Reshaping a nanobody against acyl carrier protein

The target is a bacterial acyl carrier protein, a small helical protein that holds growing acyl chains during biosynthesis. The binder is a nanobody, with three recognition loops called CDR1, CDR2 and CDR3.

Target sequence: MSEEAIAQRVIRVIAKNKKMAPEELSPVTRFEDLKMDSLDALNMIFALEEEFDINIPNEEAVKMKSVEEAIHGVEELLKAKSSLSN

Starting nanobody: QVQLVESGGGSAQPGGSLRLSCAVSGSGFRIFLMGWFRQAPGKQRELVARIRADGGRTNYADSVKGRFTISRDNGWNTVYLQSNSLKPEDSAVYYCNVLTGSDDTFDLDNYWGQGTQVTVSS

Folding the sequences together gives this model.
């Protein structure tokens, strides 16, 4: 069995979407510094939704300006999804 | 800037239908996502339906699948929610929601309509 932390999965998705090696990204990496435009932002959001089987509300999507913010947003959405299923 | 105008709300009997509309106006932006959310008293706002501008996935809340249909016009200026087989549980304020972006920045912008009340009698 292999288990991958949410943070590692987020980094992998973002790296694949931007055609980068995961090692080029860290939690403090800001998407502005990668010269991402708004279409890049949208495609990243879609890729994260597919990876985690979640819906990212627009208000959460607009907050994701860095790798760590994307990780945090996904973590919070997964917690909320789990809580609602209880 | 972006302006959203909702219409089509009102009262319905159980089993009835309403067609909600949201007209989007303004310039200087691309529309990426359009959708409908709803909020009943004492509950959090929840996604009802969402449609992508690129012709990709539509998403529906499980509670409305098979009963509600989201659609858009060809010009992407108006999004619709055809709400069939209405139940008292569907009573809520329904909000139009739009995500936009521009060509030269990472930033995405989120816009909400003022809301339109849907009331289904019990």
């Amino acid at each position: 069995m292999s288990e991958e932390a949410i943070a590692q999965r987020v980094i992998r998705v973002i790296a694949k979407n931007k055609k980068m090696a995961p090692e080029e990204l860290s939690p403090v990496t800001r998407f502005e510094d990668l010269k991402m435009d708004s279409l890049d932002a949208l495609n990243m959001i879609f890729a994260l939704e597919e990876e985690f089987d979640i819906n990212i509300p627009n208000e959460e999507a607009v907050k994701m300006k860095s790798v760590e913010e994307a990780i945090h947003g996904v973590e919070e959405l997964l917690k909320a999804k789990s809580s609602l299923s209880n | 800037q972006v302006q959203l105008v909702e219409s089509g709300g009102g009262s319905a009997q159980p089993g009835g239908s309403l067609r909600l509309s949201c007209a989007v106006s303004g310039s200087g932006f691309r529309i990426f996502l359009m959708g409908w959310f709803r909020q009943a008293p004492g509950k959090q706002r929840e996604l009802v339906a969402r449609i992508r501008a690129d012709g990709g996935r539509t998403n529906y809340a499980d509670s409305v699948k098979g009963r509600f249909t989201i659609s858009r016009d060809n010009g992407w200026n108006t999004v619709y929610l055809q709400s069939n087989s209405l139940k008292p549980e569907d009573s809520a304020v329904y909000y139009c929601n739009v995500l936009t972006g521009s060509d030269d920045t990472f930033d995405l912008d989120n816009y909400w309509g003022q809301g339109t009340q849907v009331t289904v009698s019990s």

The site runs across helices and loops between target Phe31 and Lys65, mixing hydrophobic side chains such as Leu42 and Phe46 with polar ones such as Ser38, Glu49 and Asn58. Nanobody numbering is sequential and follows no antibody scheme. All structures and binding effects here are computed, and none is measured. Each candidate is made from, and compared with, the incumbent, the best design so far.

What does p.Phe32Leu/p.Arg50Lys/p.Asp54Asn do to the starting design? Predicted binding is essentially unchanged, so the start remains the incumbent. Binder Lys50 keeps arginine's salt bridge to target Glu49 and adds a hydrogen bond to target Asn55. The smaller binder Leu32 gives up target Leu42, while binder Asn54 settles against target Leu39. Gains and losses may cancel.

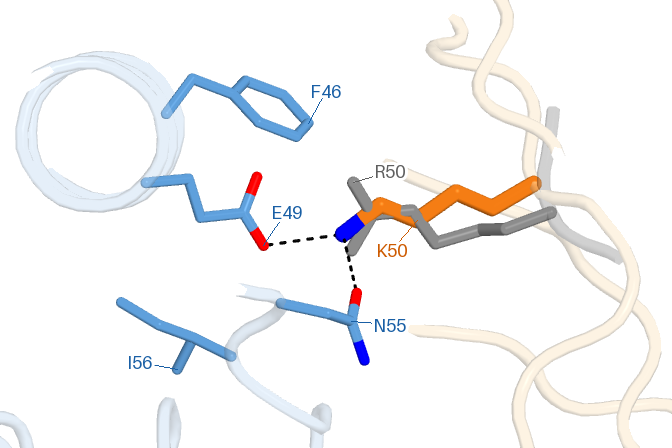
The p.Arg50Lys mutation near target Glu49 and Asn55, with the old side chain gray, the new one orange and target residues blue. Dashes in these pictures mark polar contacts in a single prediction; only those that persist from model to model count as bonds in the text.

How about p.Arg52Asn/p.Asp103Glu/p.Leu108Ile? This is predicted to diminish binding sharply, and is dropped. Binder Arg52 had rested on target Phe46, and binder Leu108 on target Ser38 and Ala41. Shortening one and reshaping the other could spoil that fit, but no reliable complex emerges to check.

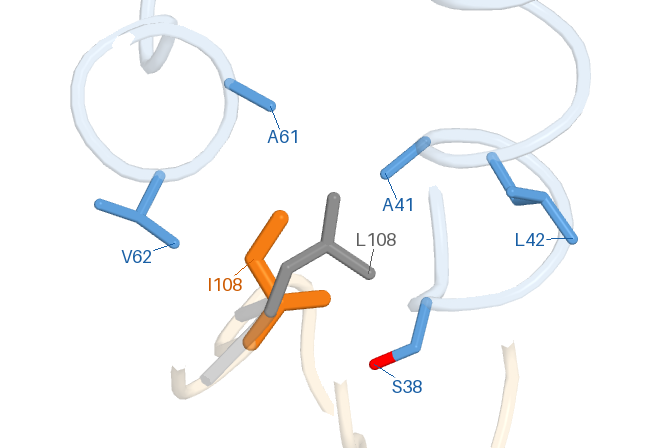
The p.Leu108Ile mutation near target Ser38, Ala41 and Val62.

What follows from p.Leu33Arg/p.Asp103Glu/p.Thr105Gly? The trio is predicted to boost binding and becomes the incumbent. In CDR1, binder Leu33 lay against target Leu42 and Phe46; arginine instead forms a salt bridge with target Glu49 and hydrogen bonds to Asn58 and the Ile56 backbone. Its long, positive side chain plausibly suits this cluster of oxygens. Binder Gly105 keeps a backbone bond to target Ser38, and Glu103 has no lasting contact. Binder Arg52 also pairs with target Glu50, so credit cannot be assigned to one change.

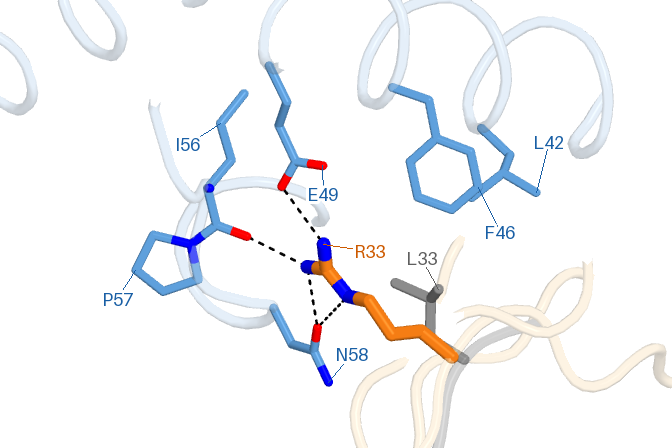
The p.Leu33Arg mutation near target Glu49, Ile56 and Asn58.

And p.Phe32Leu/p.Phe106Tyr/p.Leu108Met? These mutations are predicted to boost binding, and all are carried forward. In CDR3, binder Tyr106 retains phenylalanine's contacts with target Phe31, Met36 and Lys65, adds Glu32, Ala41 and Met64, and hydrogen-bonds to the Met64 backbone. A ring with a polar tip seems to suit this hydrophobic patch edged with backbone. Binder Met108 keeps leucine's partners, and binder Leu32 releases target Leu39. The gain comes despite lost salt bridges to target Glu50 and Lys65.

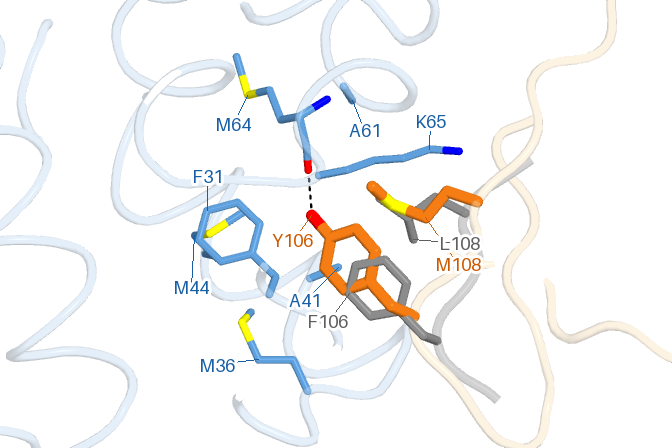
The p.Phe106Tyr and p.Leu108Met mutations near target Phe31, Met36, Ala41 and Met64.

Where does p.Arg52His/p.Asn97Leu/p.Asp109Val lead? It is predicted to diminish binding greatly and is discarded. The nanobody shifts on the target: binder His52 leaves target Phe46 for a hydrogen bond to Asn55, while binder Leu97, unable to repeat asparagine's bond to target Asn58, lies against Phe46. That polar anchor may have helped fix the orientation.

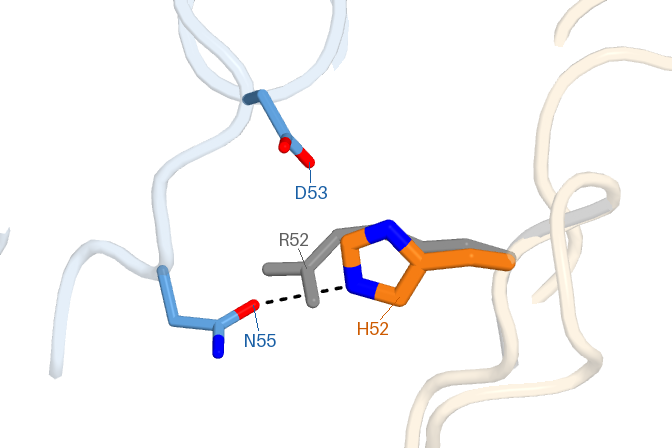
The p.Arg52His mutation near target Asp53 and Asn55, with the old binder laid onto the new pose.

What happens with p.Arg50Tyr/p.Val98Thr/p.Leu99Met? A steep fall in binding is predicted, and the incumbent stays. Tyrosine cannot reproduce the salt bridge from binder Arg50 to target Glu49, and binder Leu99 had leaned on target Asn58. Without a dependable modelled complex, the cause stays open.

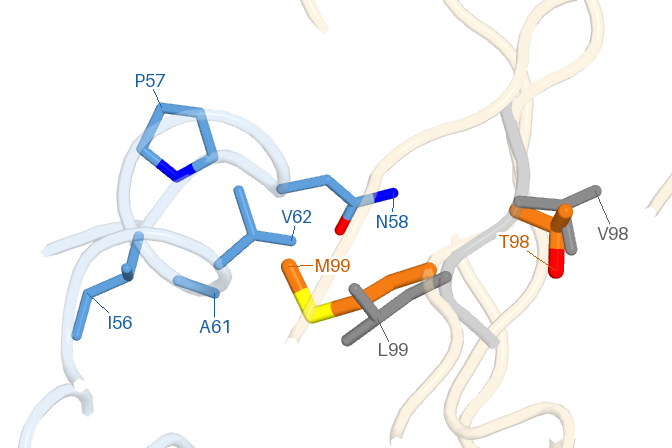
The p.Leu99Met and p.Val98Thr mutations near target Asn58, with the variant laid onto the earlier pose.

How does p.Leu32Phe/p.Tyr106Pro/p.Asn110Tyr fare? It is predicted to diminish binding and is set aside. Binder Pro106 only grazes the patch that tyrosine filled, a likely cost. Binder Tyr110 lies against target Asn58, Glu59 and Val62 but lacks asparagine's hydrogen bonds to the first two. Binder Phe32 touches the same residues as leucine.

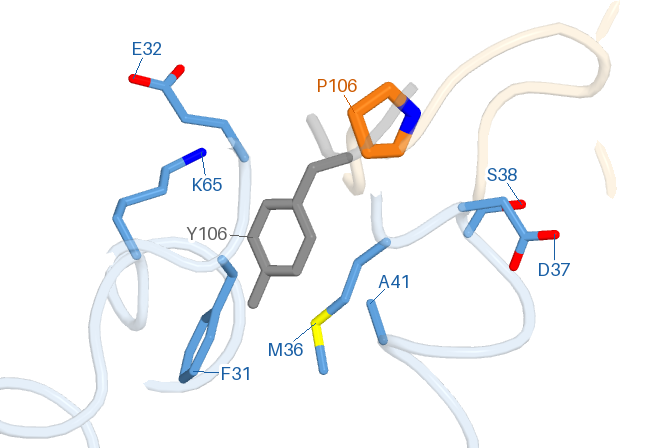
The p.Tyr106Pro mutation near target Phe31, Met36 and Ala41.

What of p.Arg33Ser/p.Ser102Arg/p.Asp109Arg? Predicted binding drops heavily, so none is kept. Binder Ser33 appears too short to reach target Glu49 or the Ile56 backbone, and merely brushes Asn58. The new arginines gain no partners: binder Arg102 keeps the backbone bond to target Ser38, and Arg109 hardly meets the target. Where a charge sits seems to matter more than having it.

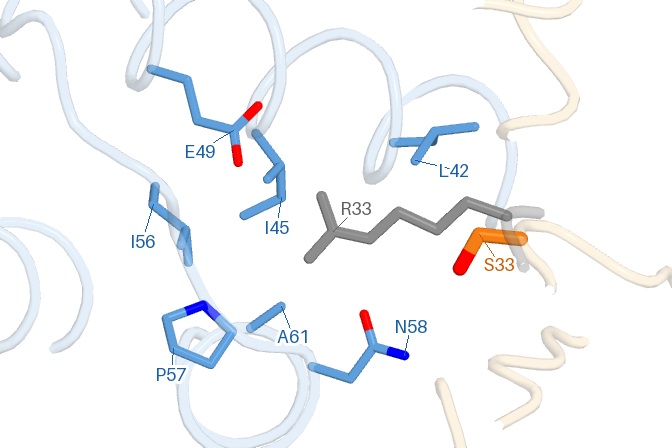
The p.Arg33Ser mutation near target Glu49, Ile56 and Asn58.

What comes of p.Ser102Thr/p.Asp107Glu/p.Asp109Glu? The set is predicted to diminish binding and is rejected. Binder Thr102 still bonds to target Ser38, while binder Glu107 loses a faint touch on target Lys65 and binder Tyr106 slips off target Glu32. Such small differences do not clearly explain the result.

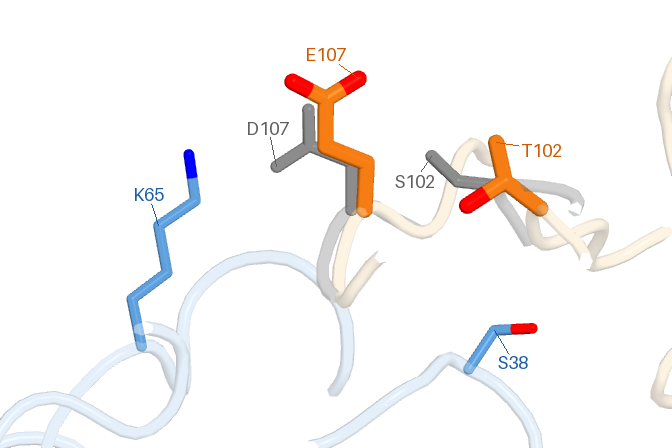
The p.Ser102Thr and p.Asp107Glu mutations near target Ser38 and Lys65.

And p.Gly105Ala/p.Tyr106Trp/p.Asn110His? This candidate is predicted to diminish binding severely, leaving the incumbent in place. Binder Trp106 looks well seated, trading target Glu32 for Met44 and adding a backbone bond to Met36, and Ala105 keeps its bond to target Ser38. However, binder His110 loses the hydrogen bonds to target Asn58 and Glu59, and binder Trp112 loses its own to Glu59. Those losses may outweigh the larger ring's contacts.

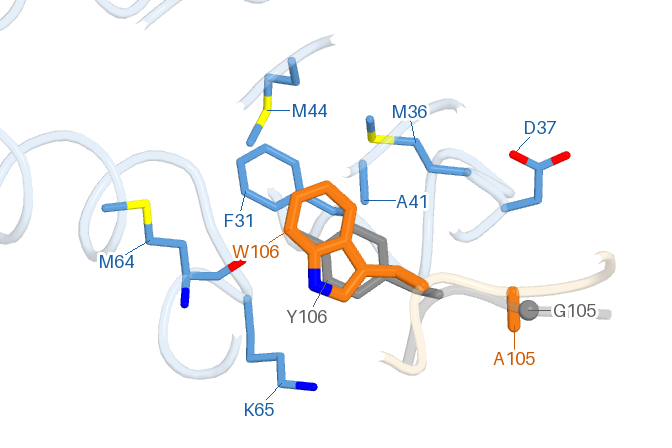
The p.Tyr106Trp and p.Gly105Ala mutations near target Met36, Met44 and Met64.

What is the effect of p.Arg30Asn/p.Asp54Val/p.Gly105Asp? Weaker binding is predicted, and the incumbent holds. Binder Asn30 loses arginine's light contact around target Asp37, and Val54 scarcely reaches the target. Binder Asp105 keeps its backbone bond to target Ser38 but brings negative charge near Asp37. Repulsion is possible, though the contacts, which include new backbone bonds, offer no clear explanation.

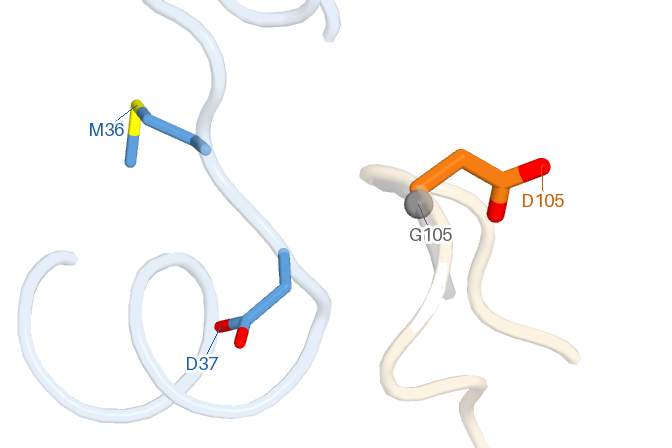
The p.Gly105Asp mutation near target Met36 and Asp37.

How about p.Arg52Pro/p.Asp54Val/p.Gly101Leu/p.Asp109Glu? Together they are predicted to boost binding, giving a new incumbent. In CDR2, binder Pro52 covers target Leu42 as well as Phe46, a plausible match of nonpolar surfaces. Binder Leu101 rests on target Asp37 and Ser38, which glycine hardly reached, while Val54 and Glu109 remain peripheral. Binder Asp107 regains its salt bridge to target Lys65, and binder Arg50 bonds to target Asn55, although binder Ser102 and Gly105 lose their backbone bonds to target Ser38.

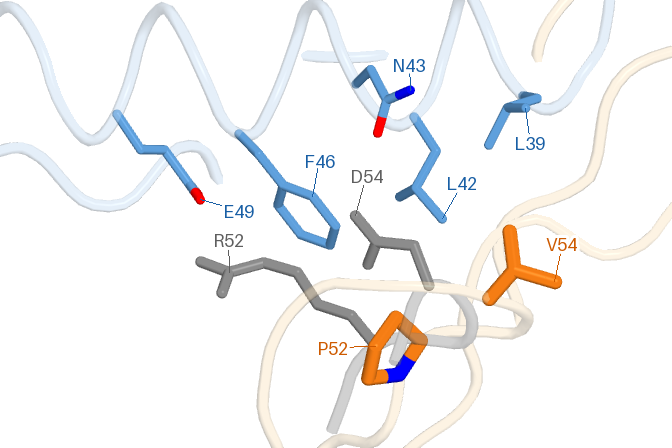
The p.Arg52Pro and p.Asp54Val mutations near target Leu39, Leu42 and Phe46.

What does p.Arg30Asn/p.Pro52Arg/p.Ala53Ser/p.Leu101Gln bring? It is predicted to diminish binding strongly and is not adopted. Binder Arg52 keeps proline's partners and even bonds to target Asn43. Binder Gln101 bonds to the target's Ser38 backbone but leaves Asp37, and binder Asn30 largely withdraws from Ser38. Close packing here may be worth more than extra hydrogen bonds.

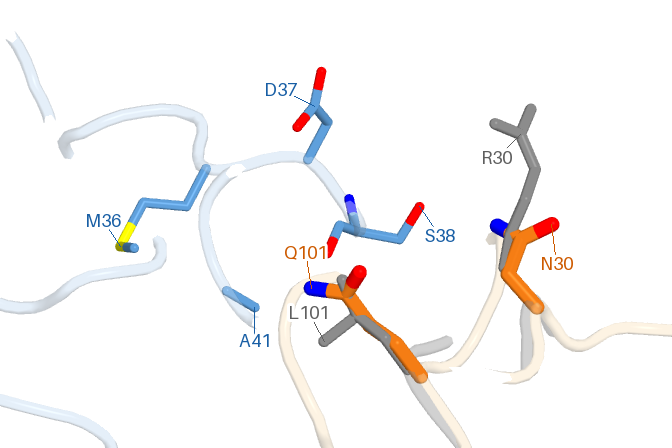
The p.Leu101Gln and p.Arg30Asn mutations near target Asp37 and Ser38.

Where does p.Leu32Gly/p.Gly55Val/p.Gly56Met take the design? Predicted binding falls a long way, and the incumbent stands. With no side chain, binder Gly32 abandons target Ser38, and binder Leu101 moves from target Asp37 toward Leu39 and Leu42. Binder Met56 meets target Phe46, but Pro52 loses it. Replacing two glycines may also strain CDR2.

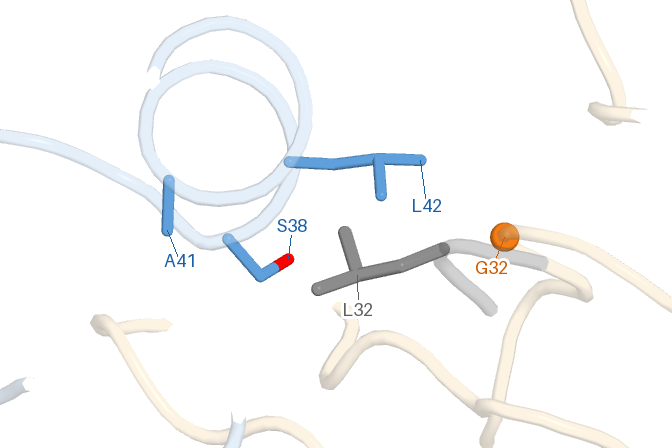
The p.Leu32Gly mutation near target Ser38 and Leu42.

What about p.Arg50Leu/p.Leu101Tyr/p.Met108Leu? The combination is predicted to diminish binding drastically and is dropped. Leucine cannot supply binder Arg50's hydrogen bond to target Asn55, and may not match binder Met108's reach across target Ile45, Ala61 and Val62. No trustworthy complex is available to test either idea.

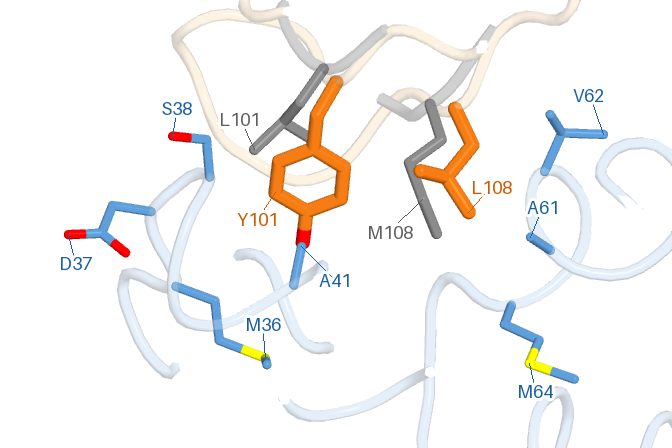
The p.Met108Leu and p.Leu101Tyr mutations near target Ser38, Ala61 and Val62, with the variant laid onto the earlier pose.

How does p.Arg33Tyr/p.Leu101Ala/p.Met108Leu compare? A large loss of binding is predicted, so nothing changes hands. Binder Tyr33 touches target Ile45 and Phe46 and hydrogen-bonds to Glu49, but lacks arginine's charge and its bonds to Ile56 and Asn58. Binder Ala101 loses target Asp37, and binder Leu108 loses target Ile45. New polar contacts from CDR2 apparently cannot compensate.

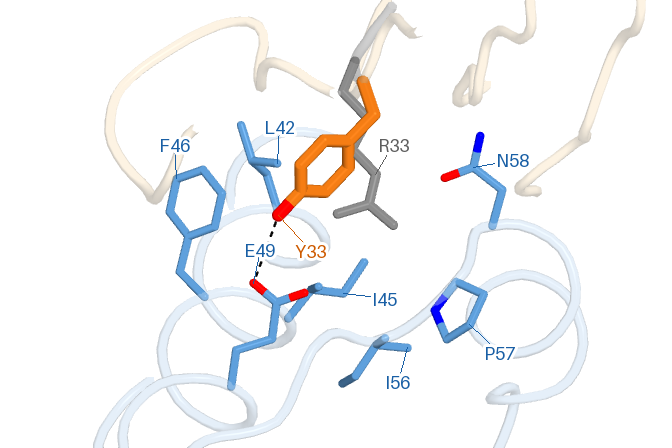
The p.Arg33Tyr mutation near target Ile45, Phe46 and Glu49.

And p.Arg30Gly/p.Ala53Gly/p.Val98Ile/p.Tyr106Trp? These are predicted to diminish binding substantially, and none survives. They remove the binder side chain at position 30 that lay on target Ser38 and enlarge the ring facing target Phe31 and Met36. The modelled placement is too uncertain to single out a cause.

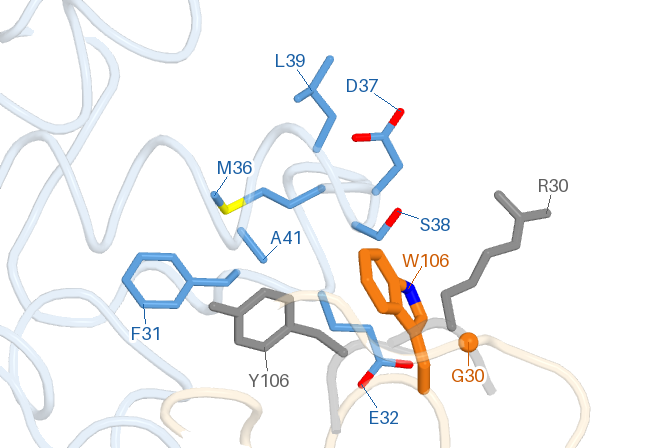
The p.Tyr106Trp and p.Arg30Gly mutations near target Phe31, Met36 and Ser38, with the variant laid onto the earlier pose.

What results from p.Leu32Arg/p.Gly105Ser/p.Asn110Tyr? Binding is predicted to be far weaker, and the incumbent remains. A charge replaces binder Leu32 beside target Ser38, and a bulky ring replaces binder Asn110, which bonded to target Asn58 and Glu59. Either could interfere, but no credible arrangement emerges to show it.

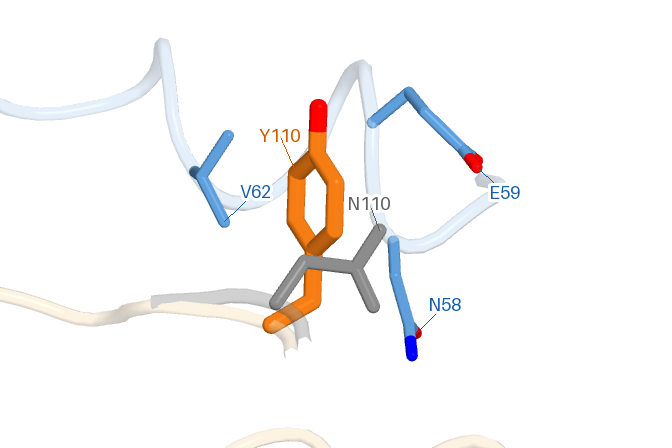
The p.Asn110Tyr mutation near target Asn58, Glu59 and Val62, with the variant laid onto the earlier pose.

What does p.Arg33Trp/p.Ala53Met/p.Leu101Asn/p.Asn110Met do? It is predicted to diminish binding markedly and is discarded. Binder Trp33 lies on target Leu42 and Phe46, forfeiting arginine's polar network. Binder Met110 touches target Asn58 and Glu59 without hydrogen bonds, binder Asn101 leaves target Asp37, and Met53 finds no stable partner. Nonpolar bulk seems a poor substitute for those bonds.

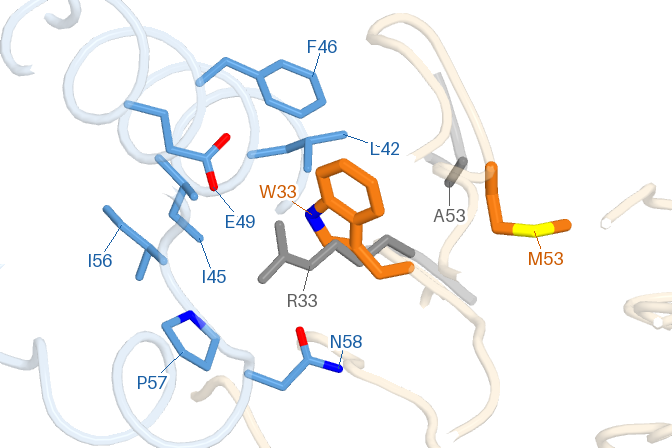
The p.Arg33Trp and p.Ala53Met mutations near target Leu42, Phe46 and Glu49.

The best design overall is thus the incumbent established by p.Arg52Pro/p.Asp54Val/p.Gly101Leu/p.Asp109Glu, which also carries p.Leu33Arg/p.Asp103Glu/p.Thr105Gly and p.Phe32Leu/p.Phe106Tyr/p.Leu108Met. It is predicted to bind far better than the start, through a confidently modelled interface.

Final nanobody: QVQLVESGGGSAQPGGSLRLSCAVSGSGFRILRMGWFRQAPGKQRELVARIPAVGGRTNYADSVKGRFTISRDNGWNTVYLQSNSLKPEDSAVYYCNVLTLSEDGYDMENYWGQGTQVTVSS

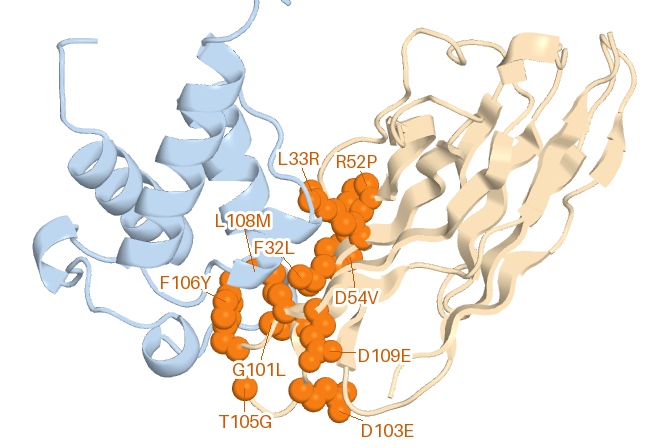
The final complex, with the target pale blue, the binder pale orange and side chains that differ from the start as orange spheres.

So what does this target want? Because mutations came in groups, each preference is an inference. On the polar side, the predictions favor binder Arg33 reaching target Glu49, Ile56 and Asn58, a long positive side chain at binder position 50 near target Asn55, and binder Asn97 and Asn110 hydrogen-bonding around target Asn58 and Glu59. Binder Asp107 complements target Lys65.

For packing, they favor binder Tyr106 against target Phe31, Met36 and Ala41, flexible binder Met108 across target Ile45, Ala61 and Val62, and compact binder Pro52 on target Leu42 and Phe46. Binder Arg30, Leu32 and Leu101 cover the area around target Ser38. The predictions discourage stripping those side chains away, replacing the ring at binder position 106 with proline or tryptophan, and exchanging the binder's polar anchors at 33, 50, 97 and 110 for hydrophobic or aromatic bulk.